The target is an HPr domain-containing protein from Cupriavidus.

Target sequence: MSSPHGLQGRRATRLTTTASQFECNIQLSSNDCAADAKNVSEVMRLSARAGLRLRIQASGPDESVALRVICALLTD

Starting nanobody, numbered sequentially along its chain: QLQLVESGGGLVQAGGSLRLSCTASGSTYIMGWFRQGPGKEREFVAYIEFANGKTYYADSVKGRFTISRDNAKNTLYLQMNSLKSEDTAVYYCAADRGPDSVELVWGKGTRVTVSS

Co-folded model of the target and the binder:
């Protein structure tokens, strides 16, 4: 999943706040880098490499909803 | 092609209640609501899984909003109580395209304005 605008500032904070509402683990990754979607510092470091295609992985009891919600925020 | 049609938006005073509806033209597995306030980015509100009826809420609406659905009518509801001015937004219905896709289908939105 990719975002045309990247994850910076308020977008990163909104993503991490939203991700933190889910029980599952949510990881954002690109080739060599990964970030816990619930950790704003990790998300911002990943987004500093803007232009990279991101993968979303969710694992846990609410993974299906979490994946769809996070994907929607990234493609907004 | 799945289509979603929202209704029920309007003007309501703070502390009031409103119920939104969203009718789907076909089968779906997970449905929910997002909203976008003036000058803000779209945010998650609530979701429900069809198979188990499990519901999910953003912290900002927990205890005030209730999501539900009528499977026979392919209709999703959002009961909004104790409305605040911060709830003013266009509310969008969203549904999955299928079990193997994370992309959502979106409705056109219905506007909710909460006045103080």
């Amino acid at each position: 999943m990719s975002s045309p605008h990247g994850l910076q500032g308020r977008r990163a904070t909104r993503l991490t706040t939203t991700a933190s509402q889910f029980e599952c683990n949510i990881q954002l990754s690109s080739n060599d880098c990964a970030a816990d979607a619930k950790n704003v510092s990790e998300v911002m470091r990943l987004s500093a490499r803007a232009g990279l295609r991101l993968r979303i992985q969710a694992s846990g009891p609410d993974e299906s909803v979490a994946l769809r919600v996070i994907c929607a925020l990234l493609t907004d | 092609q799945l289509q979603l049609v929202e209704s029920g938006g309007g003007l309501v005073q703070a502390g009031g209640s409103l119920r939104l509806s969203c009718t789907a033209s076909g089968s779906t597995y997970i449905m929910g609501w997002f909203r976008q306030g003036p000058g803000k980015e779209r945010e998650f509100v609530a979701y429900i899984e069809f198979a188990n009826g499990k519901t999910y809420y953003a912290d900002s609406v927990k205890g005030r909003f209730t999501i539900s659905r009528d499977n026979a009518k392919n209709t999703l509801y959002l009961q909004m109580n104790s409305l605040k001015s911060e709830d003013t937004a266009v509310y969008y219905c969203a549904a999955d395209r299928g079990p193997d896709s994370v992309e959502l289908v979106w409705g056109k939105g219905t506007r909710v304005t909460v006045s103080s």

All structures here, and all verdicts on whether binding rises, falls or holds, come from computation rather than measurement.

What does Lys54Tyr + Tyr56Met + Leu104Ile do to the starting nanobody, our first reference?

Result: This mutant is predicted to strengthen binding and becomes the reference. Lys54 only grazes the target's Pro61, whereas Tyr54 lies against its Asp62 and Val65. Met56 gives up those two residues, keeps target Phe22 and adds Gln21. Ile104 retains leucine's contact with target Arg68 and also reaches Cys71 and Ala72. Fuller coverage of this largely nonpolar helix face plausibly helps, though no single swap can take the credit.

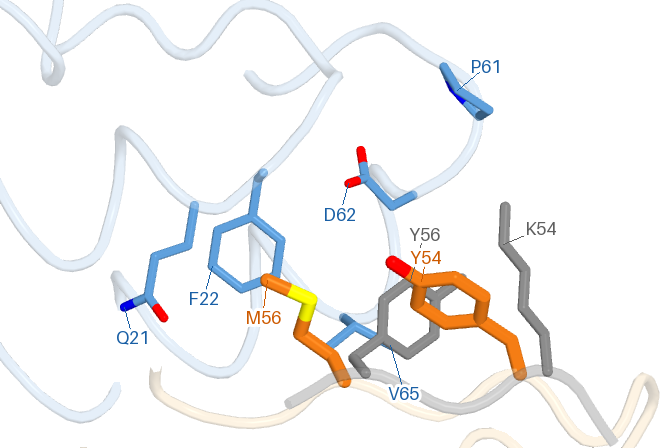
Tyr56Met and Lys54Tyr, with old side chains gray and new ones orange, beside target Gln21, Phe22, Pro61, Asp62 and Val65 in blue. Throughout, dashed lines are the polar contacts of just the one model drawn; the description keeps to bonds found in a majority of the models.

How does Tyr29Trp + Phe50Leu fare?

Result: The pair is predicted to weaken binding greatly, so the reference stays. Tyr29 hydrogen-bonds to target Ser64 and rests against Arg68, while the binder's Phe50 makes no consistent contact. The mutant cannot be placed reliably on the target, so losing the tyrosine hydroxyl is only a possible cause.

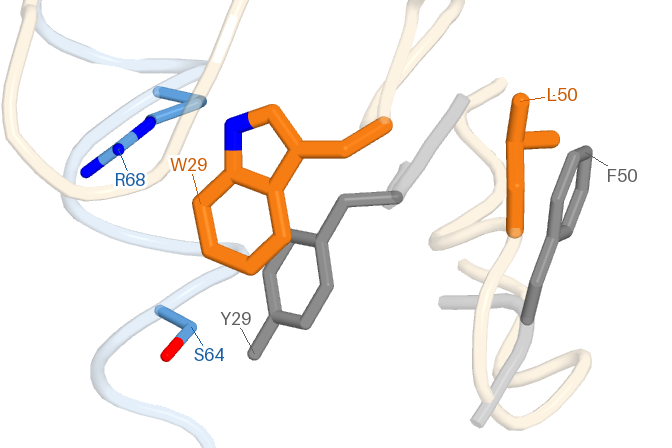
Tyr29Trp and Phe50Leu, shown with target Ser64 and Arg68.

What would you expect from Tyr47Trp + Met56Ile?

Result: Predicted binding is essentially unchanged, and we keep the reference. Trp47 covers target Val65, Arg68 and Val69 as tyrosine does, and Ile56 takes over methionine's contacts with target Gln21 and Phe22. Staying aromatic at one position and aliphatic at the other appears to preserve the fit.

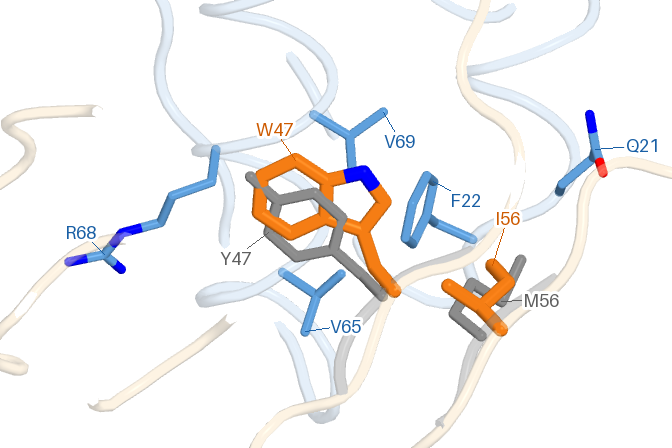
Tyr47Trp and Met56Ile beside target Gln21, Phe22, Val65, Arg68 and Val69.

And if the same positions receive Tyr47Glu + Met56Phe?

Result: Binding is predicted to weaken sharply, and the mutant is set aside. No trustworthy complex emerges. Glutamate would put a charge where a ring covers target Val65 and Val69, which is probably costly even with Arg68 nearby. A ring at binder position 56 is less suspect, since the starting design has one.

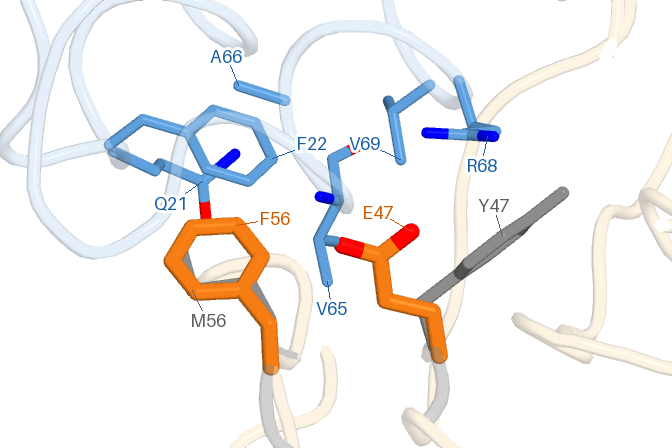
Tyr47Glu and Met56Phe laid onto the reference's pose, near target Gln21, Phe22, Val65, Arg68 and Val69.

Where does Glu49Asn + Ile104Val take us?

Result: These swaps are predicted to weaken binding severely, and neither is kept. In the reference, Glu49 only skims target Ser64 and Val65, while Ile104 sits against target Arg68, Cys71 and Ala72. The shorter valine may fill that space poorly, but the mutant's placement is uncertain and the two effects cannot be separated.

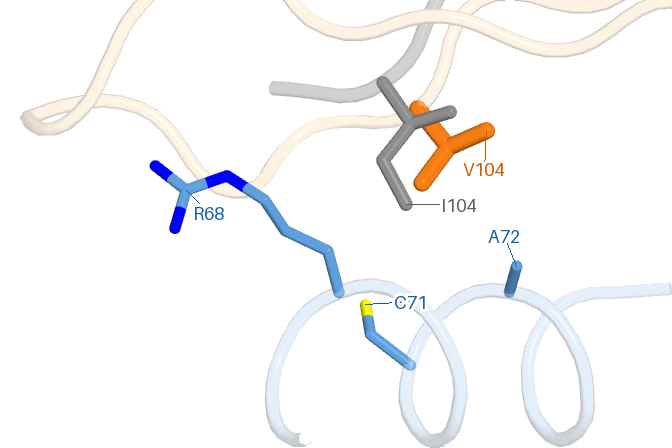
Ile104Val with target Arg68, Cys71 and Ala72.

What happens with three familiar swaps together, Tyr29Trp + Glu49Asn + Phe50Leu?

Result: The combination is predicted to weaken binding, and the reference stands. Trp29 touches target Ser64 and Arg68 but lacks tyrosine's hydrogen bond. Asn49 remains marginal, and Leu50 finds no steady partner. Elsewhere, binder Phe34 loses target Val69, and binder Val102 loses target Leu67. These losses may explain the decline. It is milder than with Tyr29Trp + Phe50Leu alone, so Asn49 does not seem harmful in every setting.

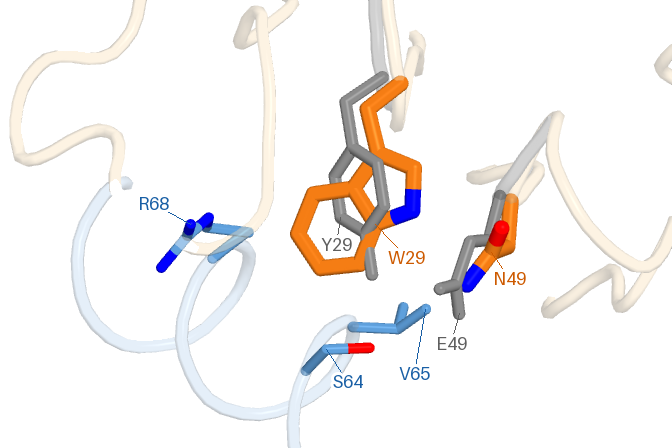
Tyr29Trp and Glu49Asn near target Ser64, Val65 and Arg68.

How about Tyr47Gln + Glu49Leu + Pro99Trp?

Result: Much weaker binding is predicted, so we stay with the reference. The mutant has no dependable position on the target. Of the residues replaced, Glu49 and Pro99 make only glancing contact, whereas Tyr47 covers target Val65, Arg68 and Val69. Trading that ring for a polar amide is the likeliest cause, although the bulky Trp99 could contribute.

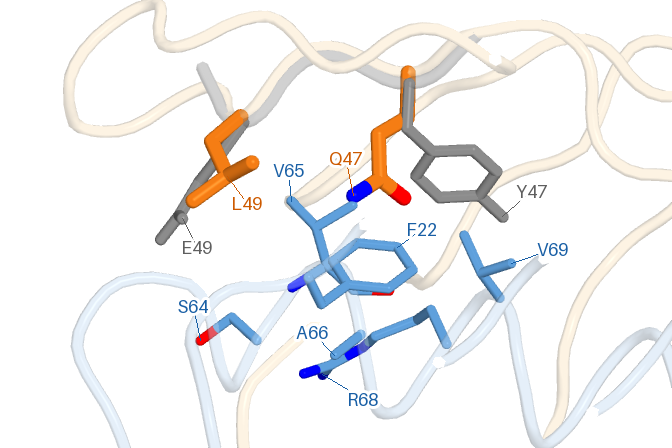
Tyr47Gln and Glu49Leu overlaid on the reference's pose, with target Phe22, Ser64, Val65, Arg68 and Val69.

What follows from Tyr47Phe + Met56Leu + Ile104Tyr?

Result: This mutant is predicted to weaken binding greatly and is dropped. Its contacts cannot be read with confidence. The first two swaps are conservative, so tyrosine may be too large for isoleucine's place against target Arg68, Cys71 and Ala72. The hydroxyl lost from binder position 47 cannot be ruled out.

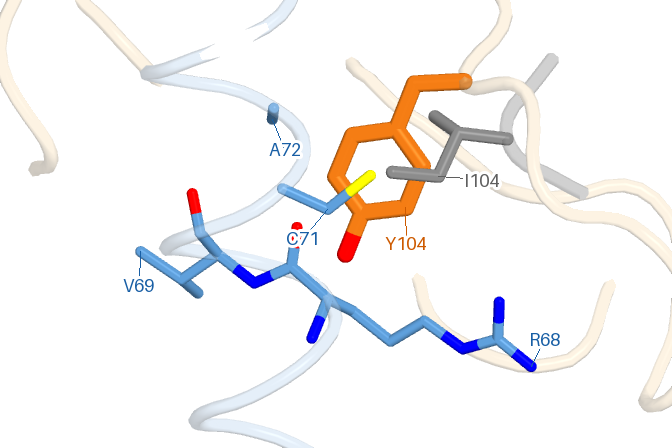
Ile104Tyr beside target Arg68, Val69, Cys71 and Ala72.

Which way does Ile30Thr + Tyr54Arg go?

Result: Binding is predicted to stay about level, and the reference is retained. Thr30 gives up isoleucine's contact with target Val65 and only brushes Arg68. Arg54 keeps target Asp62 but also lets go of Val65. Meanwhile, binder Glu49 gains a hydrogen bond to target Ser64, which may offset the lost nonpolar contact.

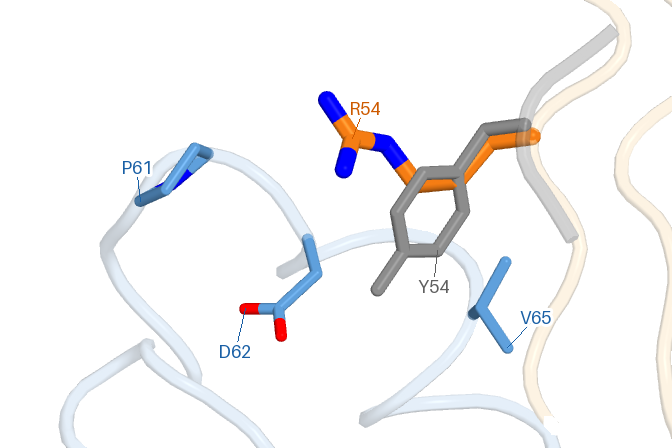
Tyr54Arg with target Pro61, Asp62 and Val65.

What do you make of Ile30Leu + Tyr54Ala + Met56Leu?

Result: The trio is predicted to weaken binding steeply and is not kept. No reliable bound arrangement is found. Alanine is probably too short to replace Tyr54 against target Asp62 and Val65. The leucines also reshape side chains that meet target Val65, Arg68, Gln21 and Phe22, so the cause may be shared.

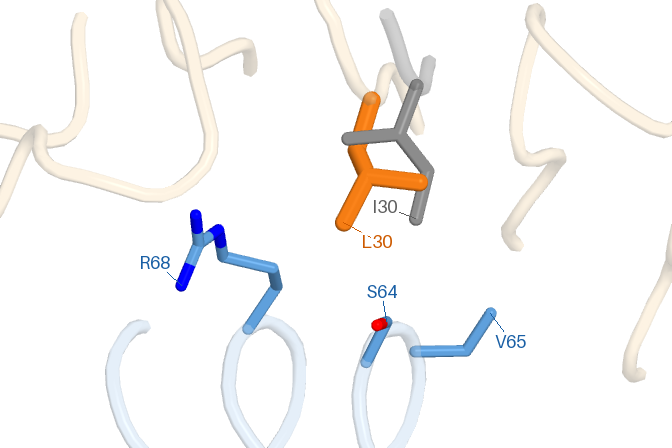
Ile30Leu near target Ser64, Val65 and Arg68.

What is the effect of two glutamines, Tyr29Gln + Val102Gln?

Result: They are predicted to weaken binding, leaving the reference in place. Val102 nestles against target Leu67, Arg68 and Cys71, a mostly greasy patch that probably suits an amide poorly. The ring and hydroxyl that Tyr29 offers to target Arg68 and Ser64 also disappear. Where the glutamines would sit is unresolved.

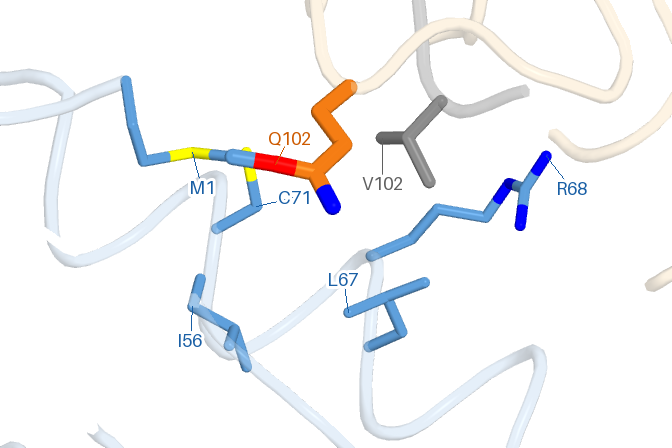
Val102Gln with the target's Met1, Ile56, Leu67, Arg68 and Cys71.

How does Pro99Gln + Val102Tyr + Ile104Leu compare?

Result: Predicted binding is far weaker, and nothing is carried forward. The mutant settles into no convincing orientation. Pro99 has little contact to lose, and Leu104 restores the starting residue, which reaches only target Arg68. That reversal may cost something, and Tyr102 may be too bulky for valine's site beside target Leu67 and Cys71.

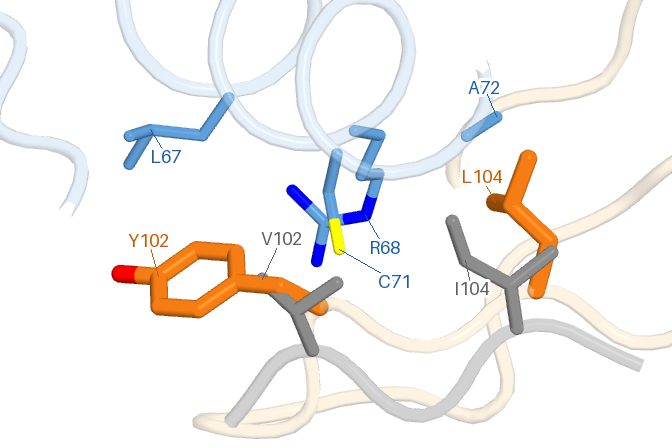
Val102Tyr and Ile104Leu beside target Leu67, Arg68, Cys71 and Ala72.

What does Gly98Asp + Ser101Val do in the nanobody's third binding loop?

Result: The mutant is predicted to bind about as well as the reference, which stays. Asp98 gains a backbone hydrogen bond to target Arg68, and Val101 keeps the one serine makes, as backbone bonds need no particular side chain. Binder Tyr29 loses its contact with that arginine, perhaps cancelling the gain.

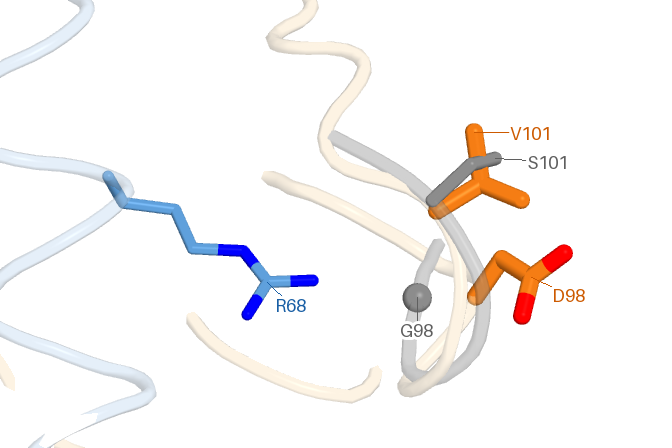
Ser101Val and Gly98Asp with target Arg68.

And the neighbouring combination, Asp100Arg + Ser101Val?

Result: This pair is predicted to strengthen binding and gives us a new reference. Neither aspartate nor arginine at binder position 100 contacts the target steadily. Val101 loses serine's backbone hydrogen bond to target Arg68, while binder Pro99 gains one. The loop may have shifted, but the contacts do not really explain the improvement.

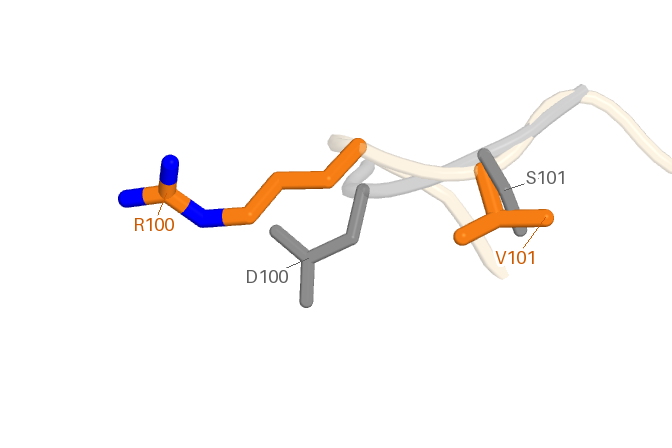
Ser101Val and Asp100Arg, with no target residue close enough to draw.

On this reference, what comes of Tyr47Glu + Tyr54His?

Result: The swaps are predicted to weaken binding drastically and are discarded. The two tyrosines together cover target Asp62, Val65, Arg68 and Val69, and the mutant cannot be positioned with any certainty. As before, a polar, nonaromatic residue at binder position 47 accompanies a large loss, suggesting that the ring matters, though His54 may share the blame.

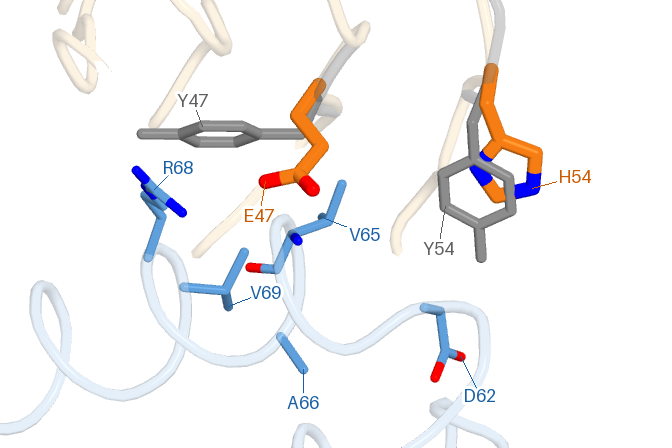
Tyr47Glu and Tyr54His laid onto the reference's pose, near target Asp62, Val65, Arg68 and Val69.

What is your guess for Ile30Thr + Val101Lys?

Result: Binding is predicted to strengthen, and this mutant becomes the reference. Thr30 withdraws from target Ser64 and Val65 and merely grazes Arg68, as both valine and lysine do at binder position 101. Binder Glu49 replaces Tyr29 as the hydrogen-bond partner of target Ser64, a bond also seen in the earlier Thr30 mutant. Binder Phe34 regains target Leu73, and binder Glu43 meets target Arg14. The benefit may therefore be indirect, and neither swap is isolated.

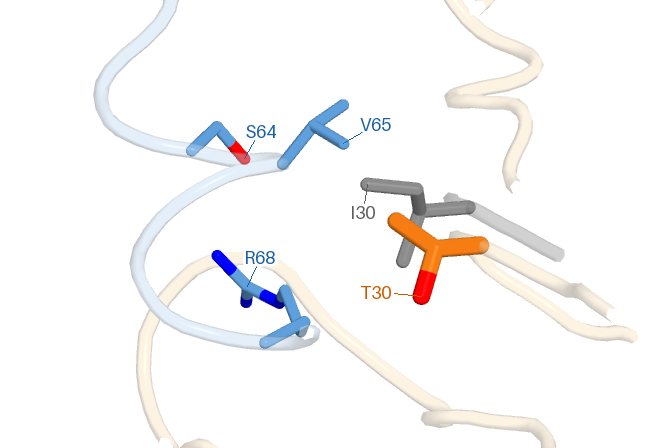
Ile30Thr beside target Ser64, Val65 and Arg68.

How does the design respond to Glu49Asn + Val102Tyr?

Result: This mutant is predicted to weaken binding greatly, so the reference holds. Asn49 loses glutamate's hydrogen bond to target Ser64, and Tyr102 keeps target Leu67 and Arg68 but loses Cys71. Farther away, hydrogen bonds from binder Tyr57 and Asp59 to target Gln21 are lost, suggesting that the nanobody sits differently.

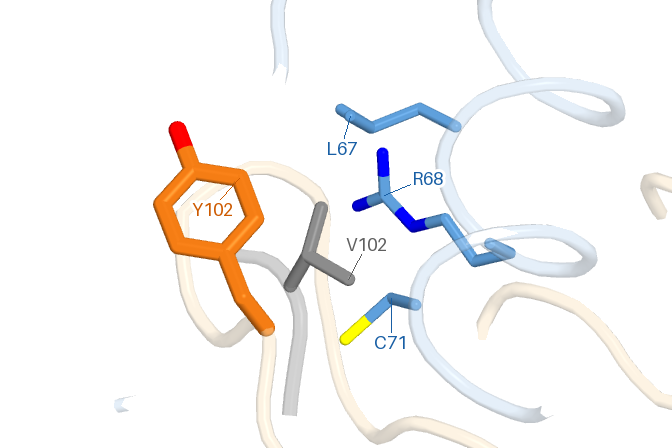
Val102Tyr with target Leu67, Arg68 and Cys71.

The best design overall carries Ile30Thr + Lys54Tyr + Tyr56Met + Asp100Arg + Ser101Lys + Leu104Ile. It is predicted to bind far more strongly than the starting nanobody, with moderate confidence in its modelled interface.

Final sequence: QLQLVESGGGLVQAGGSLRLSCTASGSTYTMGWFRQGPGKEREFVAYIEFANGYTMYADSVKGRFTISRDNAKNTLYLQMNSLKSEDTAVYYCAADRGPRKVEIVWGKGTRVTVSS

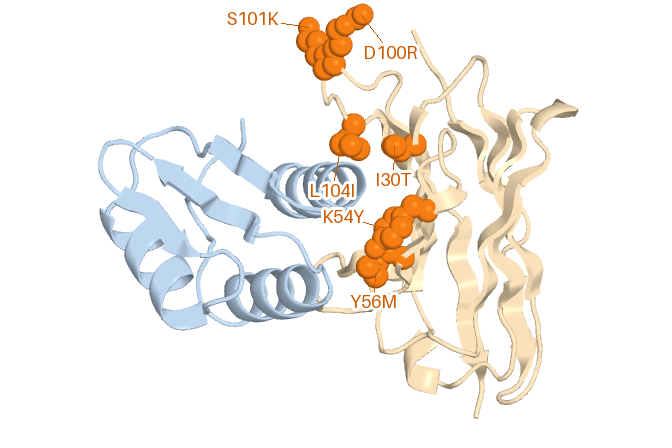
The final complex, with the target pale blue, the binder pale orange and side chains that differ from the start as orange spheres.

So what does this target want from a binder? The predictions favor nonpolar coverage of its helix from Val65 to Leu73, supplied by the binder's aromatic Phe34, Phe44, Tyr47, Tyr54 and Trp106 and its compact, branched Val102 and Ile104. Binder position 47 appears to need a ring, tyrosine or tryptophan, while methionine or isoleucine at 56 suits target Phe22.

Polar contacts frame that core. Target Arg68 forms a salt bridge with binder Asp96 and hydrogen bonds with the loop backbone at 98 and 99, and has binder Tyr29 alongside. Binder Glu49 bonds to target Ser64, and binder Tyr57 and Asp59 to target Gln21. Threonine at binder position 30 and basic residues at 100 and 101 are favored in combination, despite little direct contact.

Because the swaps come in groups, the cautions are inferences. The predictions favor avoiding glutamate or glutamine at binder position 47, alanine at 54, tyrosine at 102 or 104, glutamine at 102, and tryptophan or glutamine in place of Tyr29.